The binder, an antibody Fv, covered a proline-rich loop of the target, together with one side of a helix and neighbouring strands bearing basic side chains. The target was small ribosomal subunit protein uS10 from an unclassified Mycoplasma.

Target sequence: MQKLRIRLKAYDSKVLDESIKKIVEVLQGLEADIRGPIPLPTKIEKYTILRSVHKHKDSREQFERRTHVRLMDIYNPNNNIINKLKSLSLPSSVNIEIKF

Starting design: VH: QVQLPESGPRLVKPSETLSLTCSVSGESVNRDDVIWTWIRQHPGKGLEWIGNIYRNGFNNYSPSLKTRLTISIDTSKNQFYLRLNSATAADTAVYYCARTVALIISEDNYVWIIDVWGQGTTVTVSS VL: DIVMTQSPLSLPVTPGEPASISCRSSQSLLDSDGDNALDWYLQKPGQSPQLLIYLASIRESGVPDRFSGSGSGTYFTLKISRVEAEDVGVYYCMQSIDIELTFGQGTKVEIK

Structure prediction before any mutation:
């Protein structure tokens, strides 16, 4: 049984989930055998930055960057499915990683 | 504290639809880091995973049930649902709703666990 | 589908003695990160199941250290070093290497 595992990543969970919905619809149209998508833990990266020359000590800023991740499996993908995955038109903010 | 009470008819006639509701309290079903799960336990037997649903309506079904199974979610009511068509005596079981989460073990390692279970509701399928 | 097979299905025990439950999977549970996607649950009488062990060997918070898990690939073992009366119930292994989860048949542990 061959399984293709896909991780999709984005900083905006709404953009990520909308992109995934379109991918699933395309793959279902090709009769792909899909599992997921399911959420993986959100990666949270925190930054503390002192502001520029005009900054008071109480003006420090904390930022966080959230990377949302979704996992999807495709069982026994045929060449048509693989070629479609390689040719996907996704927003530039959505990253796709494929593991065989 | 998160609670997952199950509700629905306790007696279902053969060939009819088994329908259950999980009413999530203590948090939103609209979380983007959990998956909502149905599990059942047959009399004198073990646990069987039925399927799950993510907040945007994507679901996964047990292969043995998927032709009869619908799992749905209503984020405005904070509920998710189980419908099993064409019920038979083999569907008699205790039904649990549950929360499945991933825990981060290290940078790239995750574990998926079922960390919150409902109390369970017994559904009997008989004439 | 991944079939999970537990042995024994019934395990009568004497308090204070060790107990061992095995779980065999029809496919390897090693994921791409080298972790075994195998969990153990305990369902005490009249209760919902609760997690004991995840990733084959890691105890969940609050689980006594008399419980230990081991194994890799297709064969796994849950051991109780000294059984206590509160350990009675049904123990289940579960695989999570696939999104479609499957449980073993369960092992009923009861006092002799």
């Amino acid at each position: 049984m061959q399984k293709l595992r896909i991780r999709l990543k984005a900083y905006d969970s709404k953009v990520l989930d909308e992109s995934i919905k379109k991918i699933v619809e395309v793959l279902q149209g090709l009769e792909a055998d899909i599992r997921g998508p399911i959420p993986l833990p959100t990666k949270i990266e925190k930054y503390t930055i002192l502001r520029s020359v005009h900054k008071h000590k109480d003006s420090r800023e904390q930022f966080e960057r959230r990377t949302h991740v979704r996992l999807m499996d495709i069982y026994n993908p045929n060449n048509n499915i693989i070629n479609k995955l390689k040719s996907l038109s996704l927003p530039s903010s959505v990253n796709i990683e494929i593991k065989f | 504290q998160v609670q997952l009470p199950e509700s629905g008819p306790r007696l279902v006639k053969p060939s009819e639809t088994l329908s259950l509701t999980c009413s999530v309290s203590g948090e939103s079903v609209n979380r983007d880091d959990v998956i909502w799960t149905w599990i059942r336990q047959h009399p004198g037997k073990g646990l069987e995973w039925i399927g799950n649903i993510y907040r945007n309506g994507f679901n996964n079904y047990s292969p043995s049930l998927k032709t009869r199974l619908t799992i749905s979610i209503d984020t405005s009511k904070n509920q998710f649902y189980l419908r099993l068509n064409s019920a038979t005596a083999a569907d008699t079981a205790v039904y649990y709703c549950a929360r499945t989460v991933a825990l981060i073990i290290s940078e790239d390692n995750y574990v998926w666990i079922i960390d919150v279970w409902g109390q369970g509701t017994t559904v009997t399928v008989s004439s | 589908d991944i079939v999970m097979t537990q042995s024994p299905l019934s395990l009568p025990v004497t308090p204070g003695e060790p107990a061992s439950i095995s779980c065999r999977s029809s496919q390897s549970l090693l994921d791409s990160d080298g972790d075994n996607a195998l969990d153990w649950y305990l369902q005490k009488p009249g209760q919902s199941p609760q997690l004991l062990i995840y990733l084959a060997s890691i105890r969940e918070s609050g689980v006594p250290d008399r419980f230990s898990g081991s194994g890799s690939g297709t064969y796994f073992t849950l051991k109780i070093s000294r059984v206590e009366a509160e350990d009675v119930g049904v123990y289940y292994c579960m695989q999570s290497i696939d999104i479609e989860l499957t449980f073993g048949q369960g092992t009923k542990v009861e006092i002799k």

Nothing was measured: all structures and effects on binding came from a predictive model. Residues were numbered sequentially along each chain, not by an antibody scheme. Each mutant was made from, and compared with, the best design so far.

## Mutant 1

Heavy N60A was paired with light S32R. Heavy N60 had hydrogen-bonded to the backbone of target G36, while light S32 had only grazed target K99. The modelled interaction got weaker, and both replacements were dropped. No reliable pose emerged. Alanine cannot make that side-chain bond, and arginine may have been repelled by the lysine, so either could have contributed.

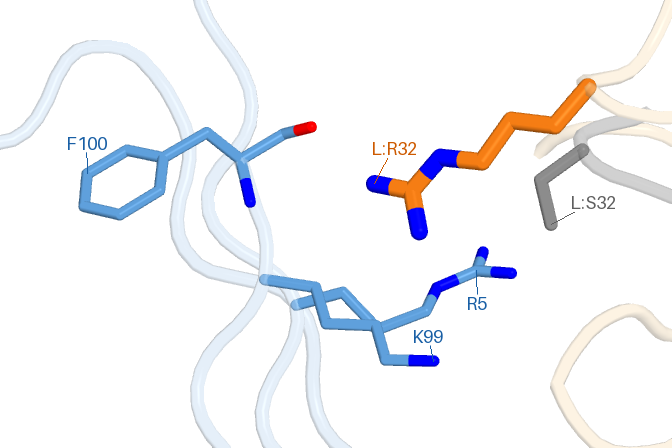
Light S32R, with the old side chain in gray, the new one in orange and target R5, K99 and F100 in blue. Only one of the repeated predictions is pictured each time, with dashes for its possible hydrogen bonds; the text follows the consensus of the predictions, so the two can differ.

## Mutant 2

Three heavy replacements came together: V34W, I104M and E107D. Heavy I104 had rested on target P41, while heavy V34 and E107 had brushed target P39 and K43, respectively. The modelled interaction strengthened, making this the best design so far. The new side chains hardly touched the target, but heavy D32 gained a salt bridge with target R70, and heavy Y54 packed against target I38. The benefit was perhaps indirect.

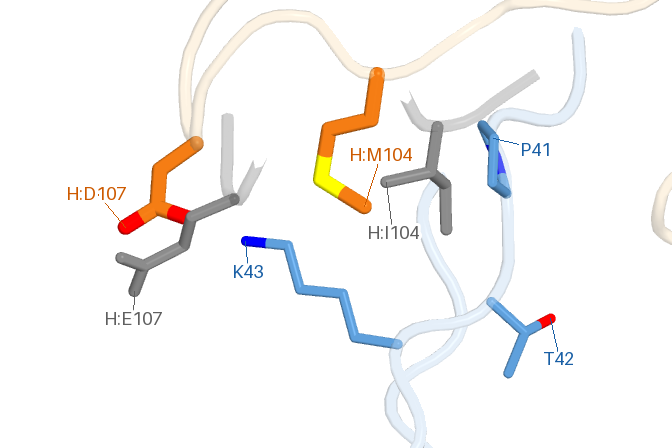
Heavy I104M and E107D beside target P41, T42 and K43.

## Mutant 3

Heavy F58I and N60D were combined with light S96G. Heavy F58 had lain against target I20, K21 and P37, and heavy N60 had bonded to target G36; light S96 had no lasting contact. A much weaker modelled interaction ruled the set out. The binder could not be placed with confidence. Isoleucine may have covered the helix less well than a ring, and aspartate lacks asparagine's hydrogen-bond donor.

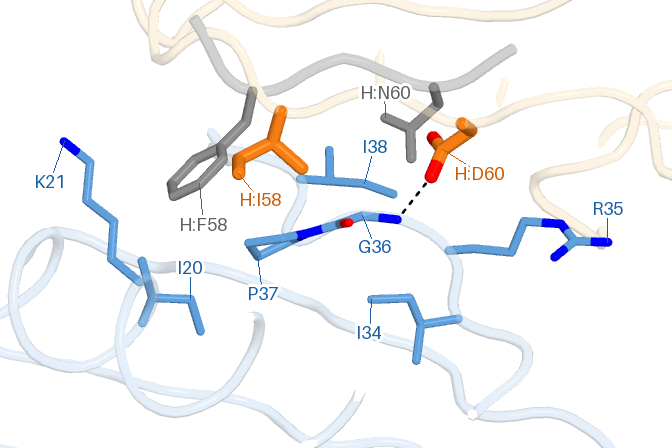
Heavy F58I and N60D near target I20, K21, G36 and P37.

## Mutant 4

Heavy D33E lengthened an acidic side chain that had no stable hold on the target. The modelled interaction was essentially unchanged, and the aspartate stayed. Glutamate found no partner either, which probably explained the indifference, although heavy D32 lost its hydrogen bond to target H68.

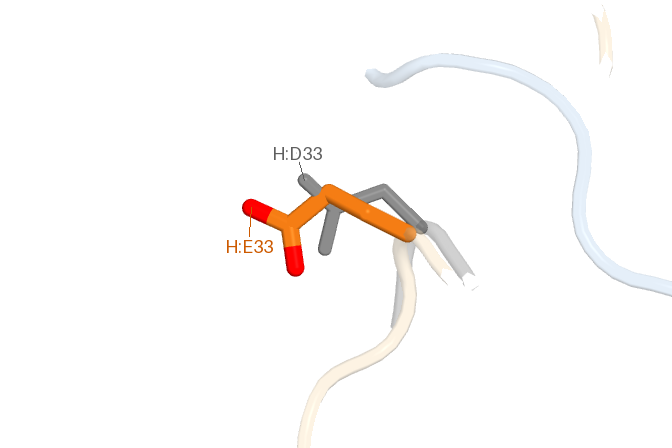
Heavy D33E, with no target residue close enough to draw.

## Mutant 5

This mutant carried heavy Y54F and N59K with light D98G. Heavy Y54 had packed against target I38, P39 and R70, and heavy N59 had skimmed target G36. Light D98 had formed a salt bridge with target K3 and a hydrogen bond with target Y75. The modelled interaction held level, and nothing was kept. Phenylalanine still met target P39 and R70, while lysine and glycine contributed little contact. The lost bonds were either dispensable or offset, perhaps by a new one between heavy D32 and target T42.

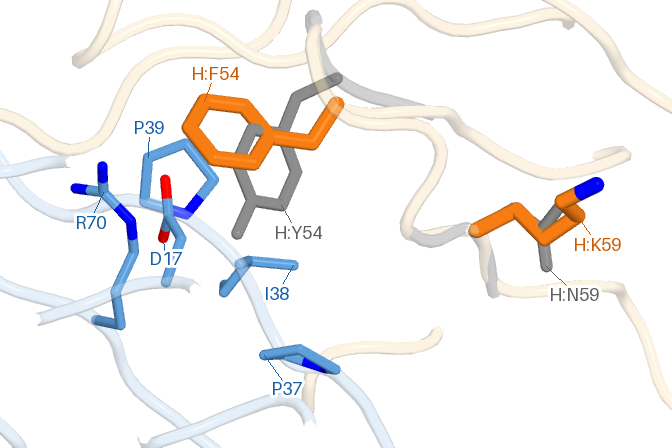
Heavy Y54F and N59K near target P37, I38, P39 and R70.

## Mutant 6

Heavy D108W replaced a CDR-H3 aspartate whose backbone had hydrogen-bonded to target R7. The modelled interaction became much stronger, and this mutant took over as the best design so far. Tryptophan spread across target R5, R7, E97, I98 and K99, and its backbone bonded to target R5. Long charged side chains offer greasy stems, and the broad ring probably profited from burying them.

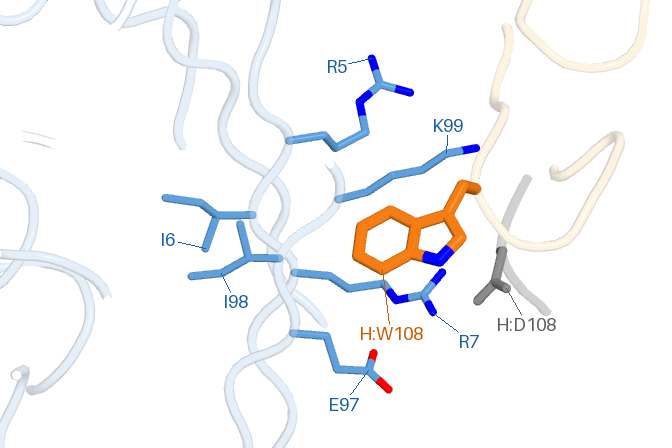
Heavy D108W against target R5, R7, E97, I98 and K99.

## Mutant 7

Heavy D33Y accompanied light D98M. Heavy D33 by then lay on target P41, and light D98 hydrogen-bonded to target Y75. Together they greatly weakened the modelled interaction and were discarded. Tyrosine stayed on target P41, methionine merely packed against target Y75, and heavy Y54 lost its bond to target D17. Lost polar contacts may have mattered, though glycine at light 98 had been tolerated in an earlier combination.

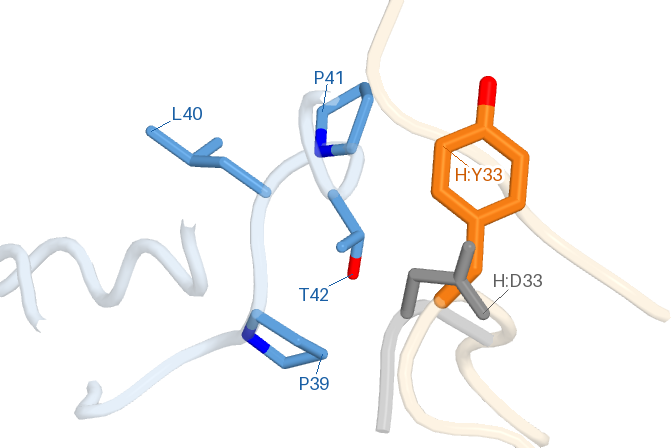
Heavy D33Y beside target P39, L40, P41 and T42.

## Mutant 8

Heavy D33Y returned, now with heavy F58Y and D107E. Heavy D33 had touched target P41, heavy F58 had covered target I20, K21 and P37, and heavy D107 had held target R7 by a salt bridge and a backbone bond. No clear change in the modelled interaction followed, so none was retained. Heavy Y33 bonded backbone to backbone with target P39, heavy Y58 met target V24 and P37, and heavy E107 kept target R7 but approached the like-charged target E97. Gains and losses may have cancelled; heavy D33Y was evidently not harmful in every setting.

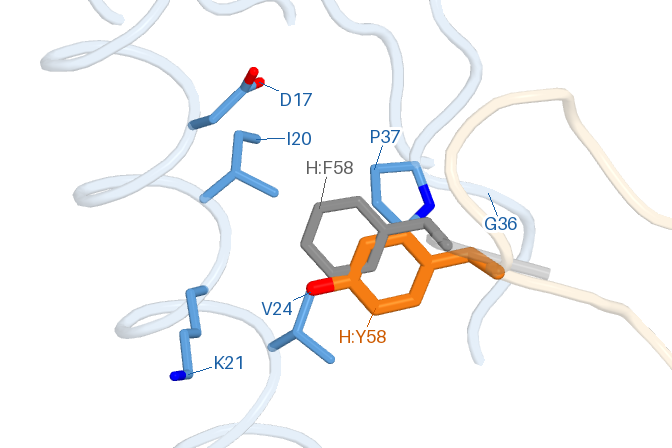
Heavy F58Y near target I20, K21, V24 and P37.

## Mutant 9

Heavy D33S and W34R altered adjacent CDR-H1 residues, which had respectively packed on target P41 and grazed target P39. The pair gave a stronger modelled interaction and a new best design so far. Serine kept target P41 and added a backbone bond to target P39, while arginine made no persistent contact. Heavy D32 moved from target H68 and R70 onto target P39, L40 and P41. A closer loop fit may have helped, but mutant 8 had rearranged similarly without benefit.

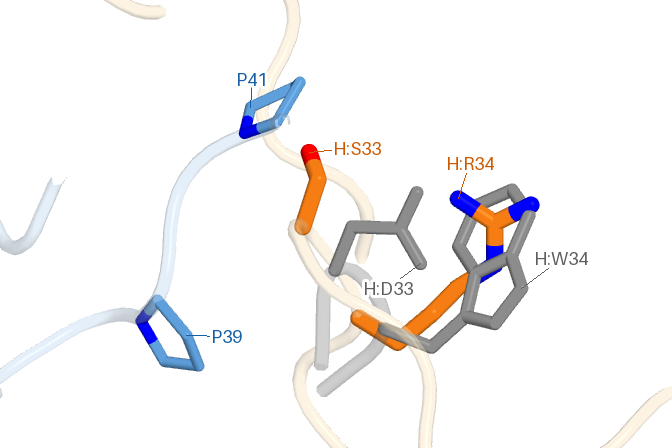
Heavy D33S and W34R near target P39 and P41, with the old binder overlaid on the new pose.

## Mutant 10

Heavy Y54I and Y110R were joined by light Q27L. Heavy Y54 had lined target G36 to P39, heavy Y110 had covered target L40 and L71, and light Q27 had brushed target M1. The modelled interaction weakened sharply, and the set was rejected. Isoleucine reached only target P39, arginine stayed on the leucines, and light L27 made no steady contact. Reduced loop coverage and a charge on a hydrophobic patch were both plausible causes.

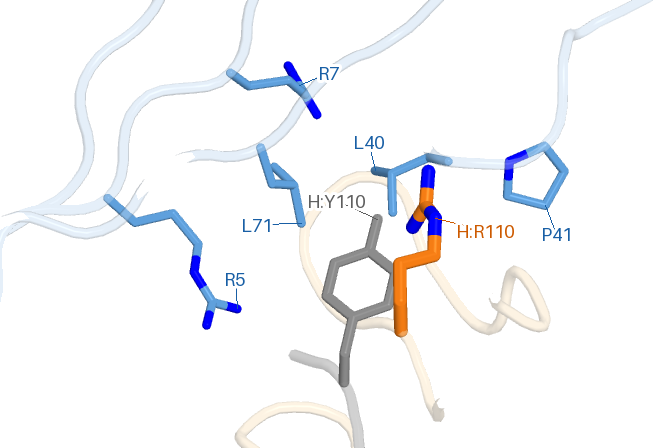
Heavy Y110R among target R5, R7, L40, P41 and L71.

## Mutant 11

Heavy A102M and W108E were tested with light E100Y. Heavy A102 had barely reached target L40, heavy W108 had covered target R5, R7, E97 and K99, and light E100 had formed a salt bridge with target R35. The result, a far weaker modelled interaction, was not carried forward. The pose shifted, with methionine on target L40 and P41 and tyrosine on target R35. Glutamate only grazed target R7, making the lost tryptophan packing a likely contributor.

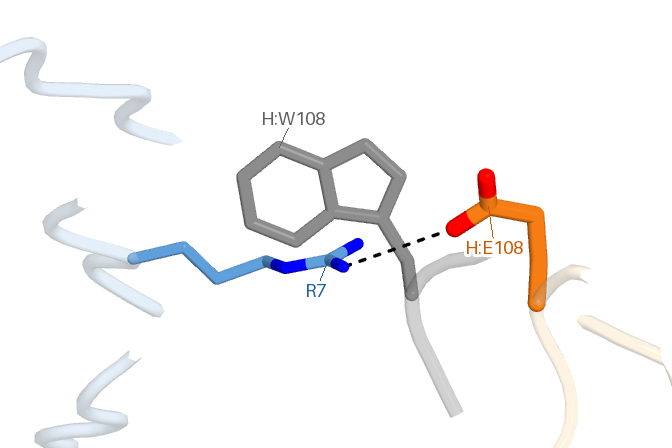
Heavy W108E near target R7, with the old binder overlaid on the new pose.

## Mutant 12

Heavy Y110F removed just the hydroxyl from the ring lying on target L40 and L71. The modelled interaction got much weaker, so tyrosine remained. Phenylalanine kept both leucines and added target I38, so its own contacts did not explain the loss. Heavy D32 left target P39 to P41, suggesting that the hydroxyl influenced how the binder sat.

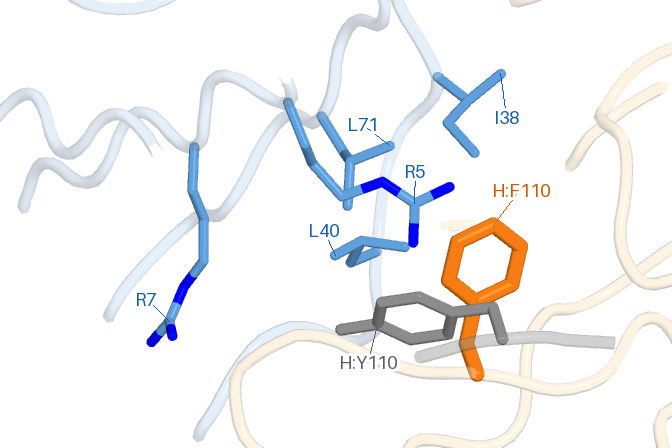
Heavy Y110F beside target I38, L40 and L71.

## Mutant 13

Heavy W108D restored the original aspartate in place of the ring spanning target R5, R7, E97 and K99. This left the modelled interaction far weaker, and tryptophan was retained. Aspartate formed salt bridges with target K9 and K43, while heavy D107 lost its bridge to target R7. Surface charge pairs apparently could not substitute for broad packing.

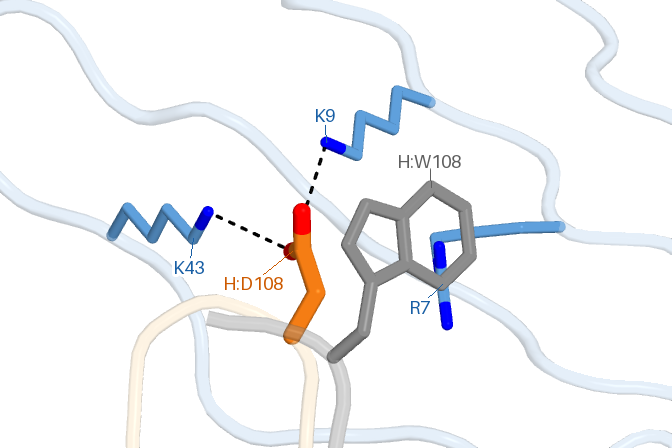
Heavy W108D near target R7, K9 and K43, with the old binder overlaid on the new pose.

## Mutant 14

Heavy D32G and N56D came with light I99L. Heavy D32 had packed along target P39 to P41 and bonded to target T42, heavy N56 had bonded to the backbone of target P37, and light I99 had touched target R35 and I38. The modelled interaction lost much of its strength, and the mutant was set aside. Leucine kept those contacts and added target D73, but both heavy positions disengaged, as did heavy S33. A looser grip on the loop was the likelier cause.

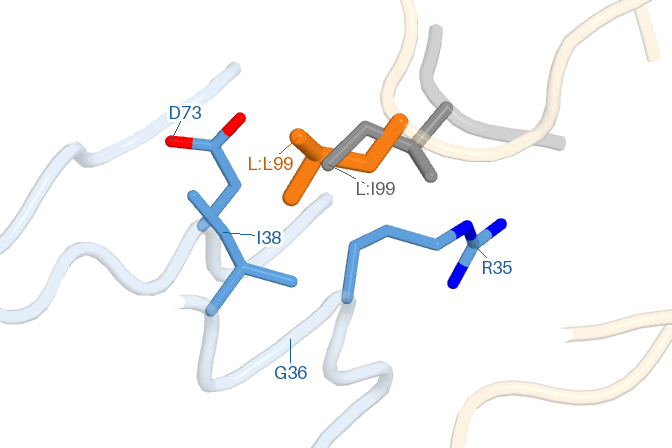
Light I99L among target R35, G36, I38 and D73.

## Mutant 15

The heavy chain received D32I, S33V and D107N. Heavy D32 and S33 had held target P39 to T42, and heavy D107 had paired with target R7. These replacements made the modelled interaction far weaker and were abandoned. Isoleucine lost contact, valine packed on target P39 without the backbone bond, and asparagine bonded to target R7 without a salt bridge. The branched side chains may have fitted the loop poorly, though the lost charge could also have counted.

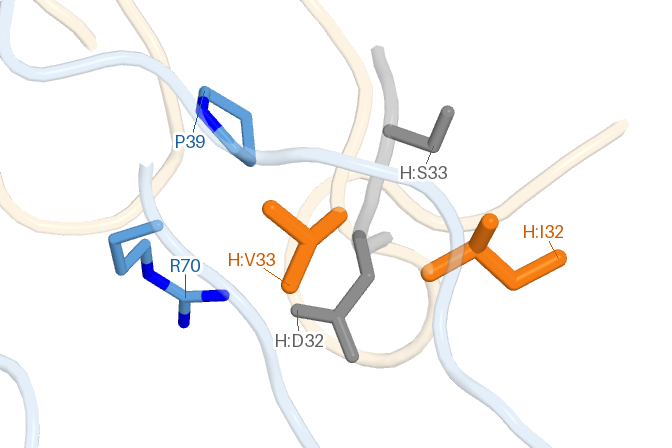
Heavy D32I and S33V near target P39 and R70, with the old binder overlaid on the new pose.

## Mutant 16

Light E100I replaced a glutamate that had packed and formed a salt bridge with target R35 while lying near the acidic target D33. The modelled interaction stayed much the same, and glutamate was kept. Isoleucine still packed against target R35. Losing an attraction and a repulsion together may have balanced out.

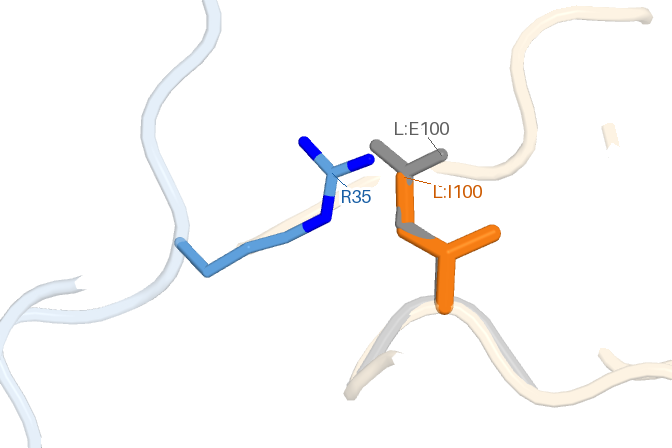
Light E100I beside target R35.

## Mutant 17

Heavy R34V and light D33N changed residues with no regular target contact. The modelled interaction was much weaker, and neither was adopted. Valine grazed target P39 and asparagine stayed clear, so direct contacts explained little. Heavy D32 again left target P39 to P41, hinting at an indirect effect on loop placement.

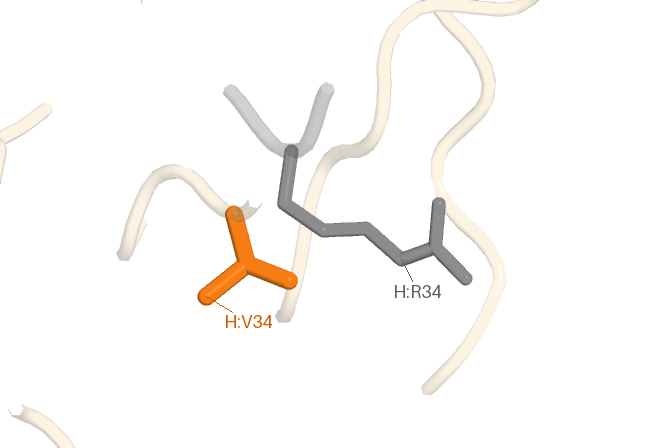
Heavy R34V, with no target residue near enough to draw.

## Mutant 18

Heavy R55I, W108Q and W112V were combined. Heavy R55 had packed against target P39, heavy W108 against target R5, R7, E97 and K99, and heavy W112 against target I38. A large weakening of the modelled interaction excluded them. Isoleucine and valine lost contact, and glutamine scarcely reached target R7. The smaller side chains probably left too much surface uncovered.

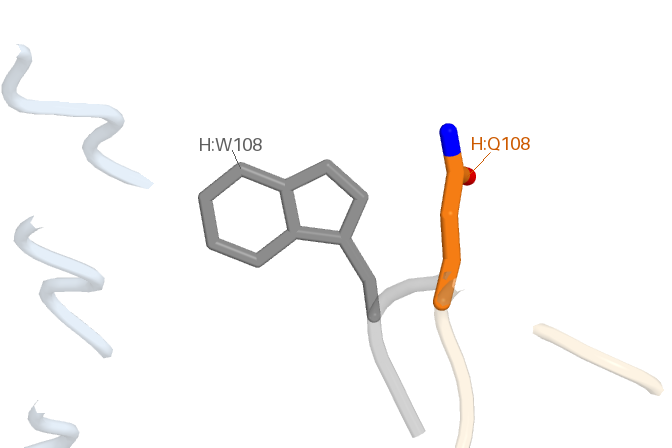
Heavy W108Q, with the old binder overlaid on the new pose and no target residue close enough to draw.

## The final design

Mutant 9 was the best overall, with a confidently predicted interface and a modelled interaction far stronger than at the start. It carried heavy D33S, V34R, I104M, E107D and D108W, with the light chain unchanged.

Final sequence: VH: QVQLPESGPRLVKPSETLSLTCSVSGESVNRDSRIWTWIRQHPGKGLEWIGNIYRNGFNNYSPSLKTRLTISIDTSKNQFYLRLNSATAADTAVYYCARTVALMISDWNYVWIIDVWGQGTTVTVSS VL: DIVMTQSPLSLPVTPGEPASISCRSSQSLLDSDGDNALDWYLQKPGQSPQLLIYLASIRESGVPDRFSGSGSGTYFTLKISRVEAEDVGVYYCMQSIDIELTFGQGTKVEIK

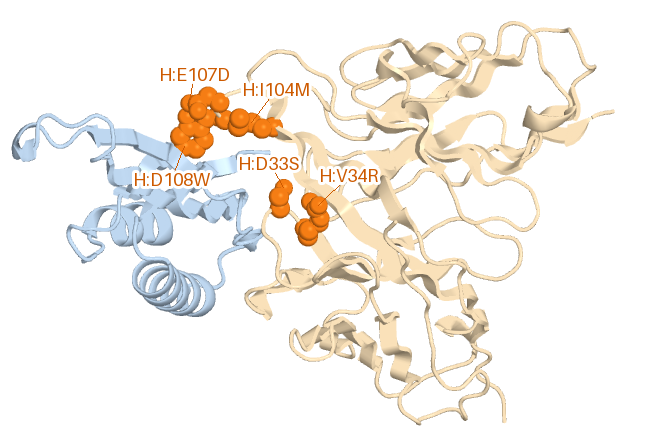
The final complex, with the target in pale blue, the binder in pale orange and side chains that differ from the start as orange spheres.

The predictions most clearly favored tryptophan at heavy 108, across target R5, R7, E97 and K99, and tyrosine at heavy 110, on target L40 and L71. Aspartate at the former and phenylalanine at the latter were each costly alone.

Evidence from combined replacements was less certain. It favored aspartate, serine and arginine at heavy 32 to 34, with the first two against target P39 to T42. It also favored aromatic rings at heavy 54, 58 and 112 over the loop and helix, asparagines at heavy 56 and 60 for the target's backbone, and an acid at heavy 107 facing target R7. Light 100 accepted either glutamate or isoleucine against target R35. The changes to avoid, by these predictions, were trading the large rings for smaller or charged side chains and pulling CDR-H1 away from the proline-rich loop.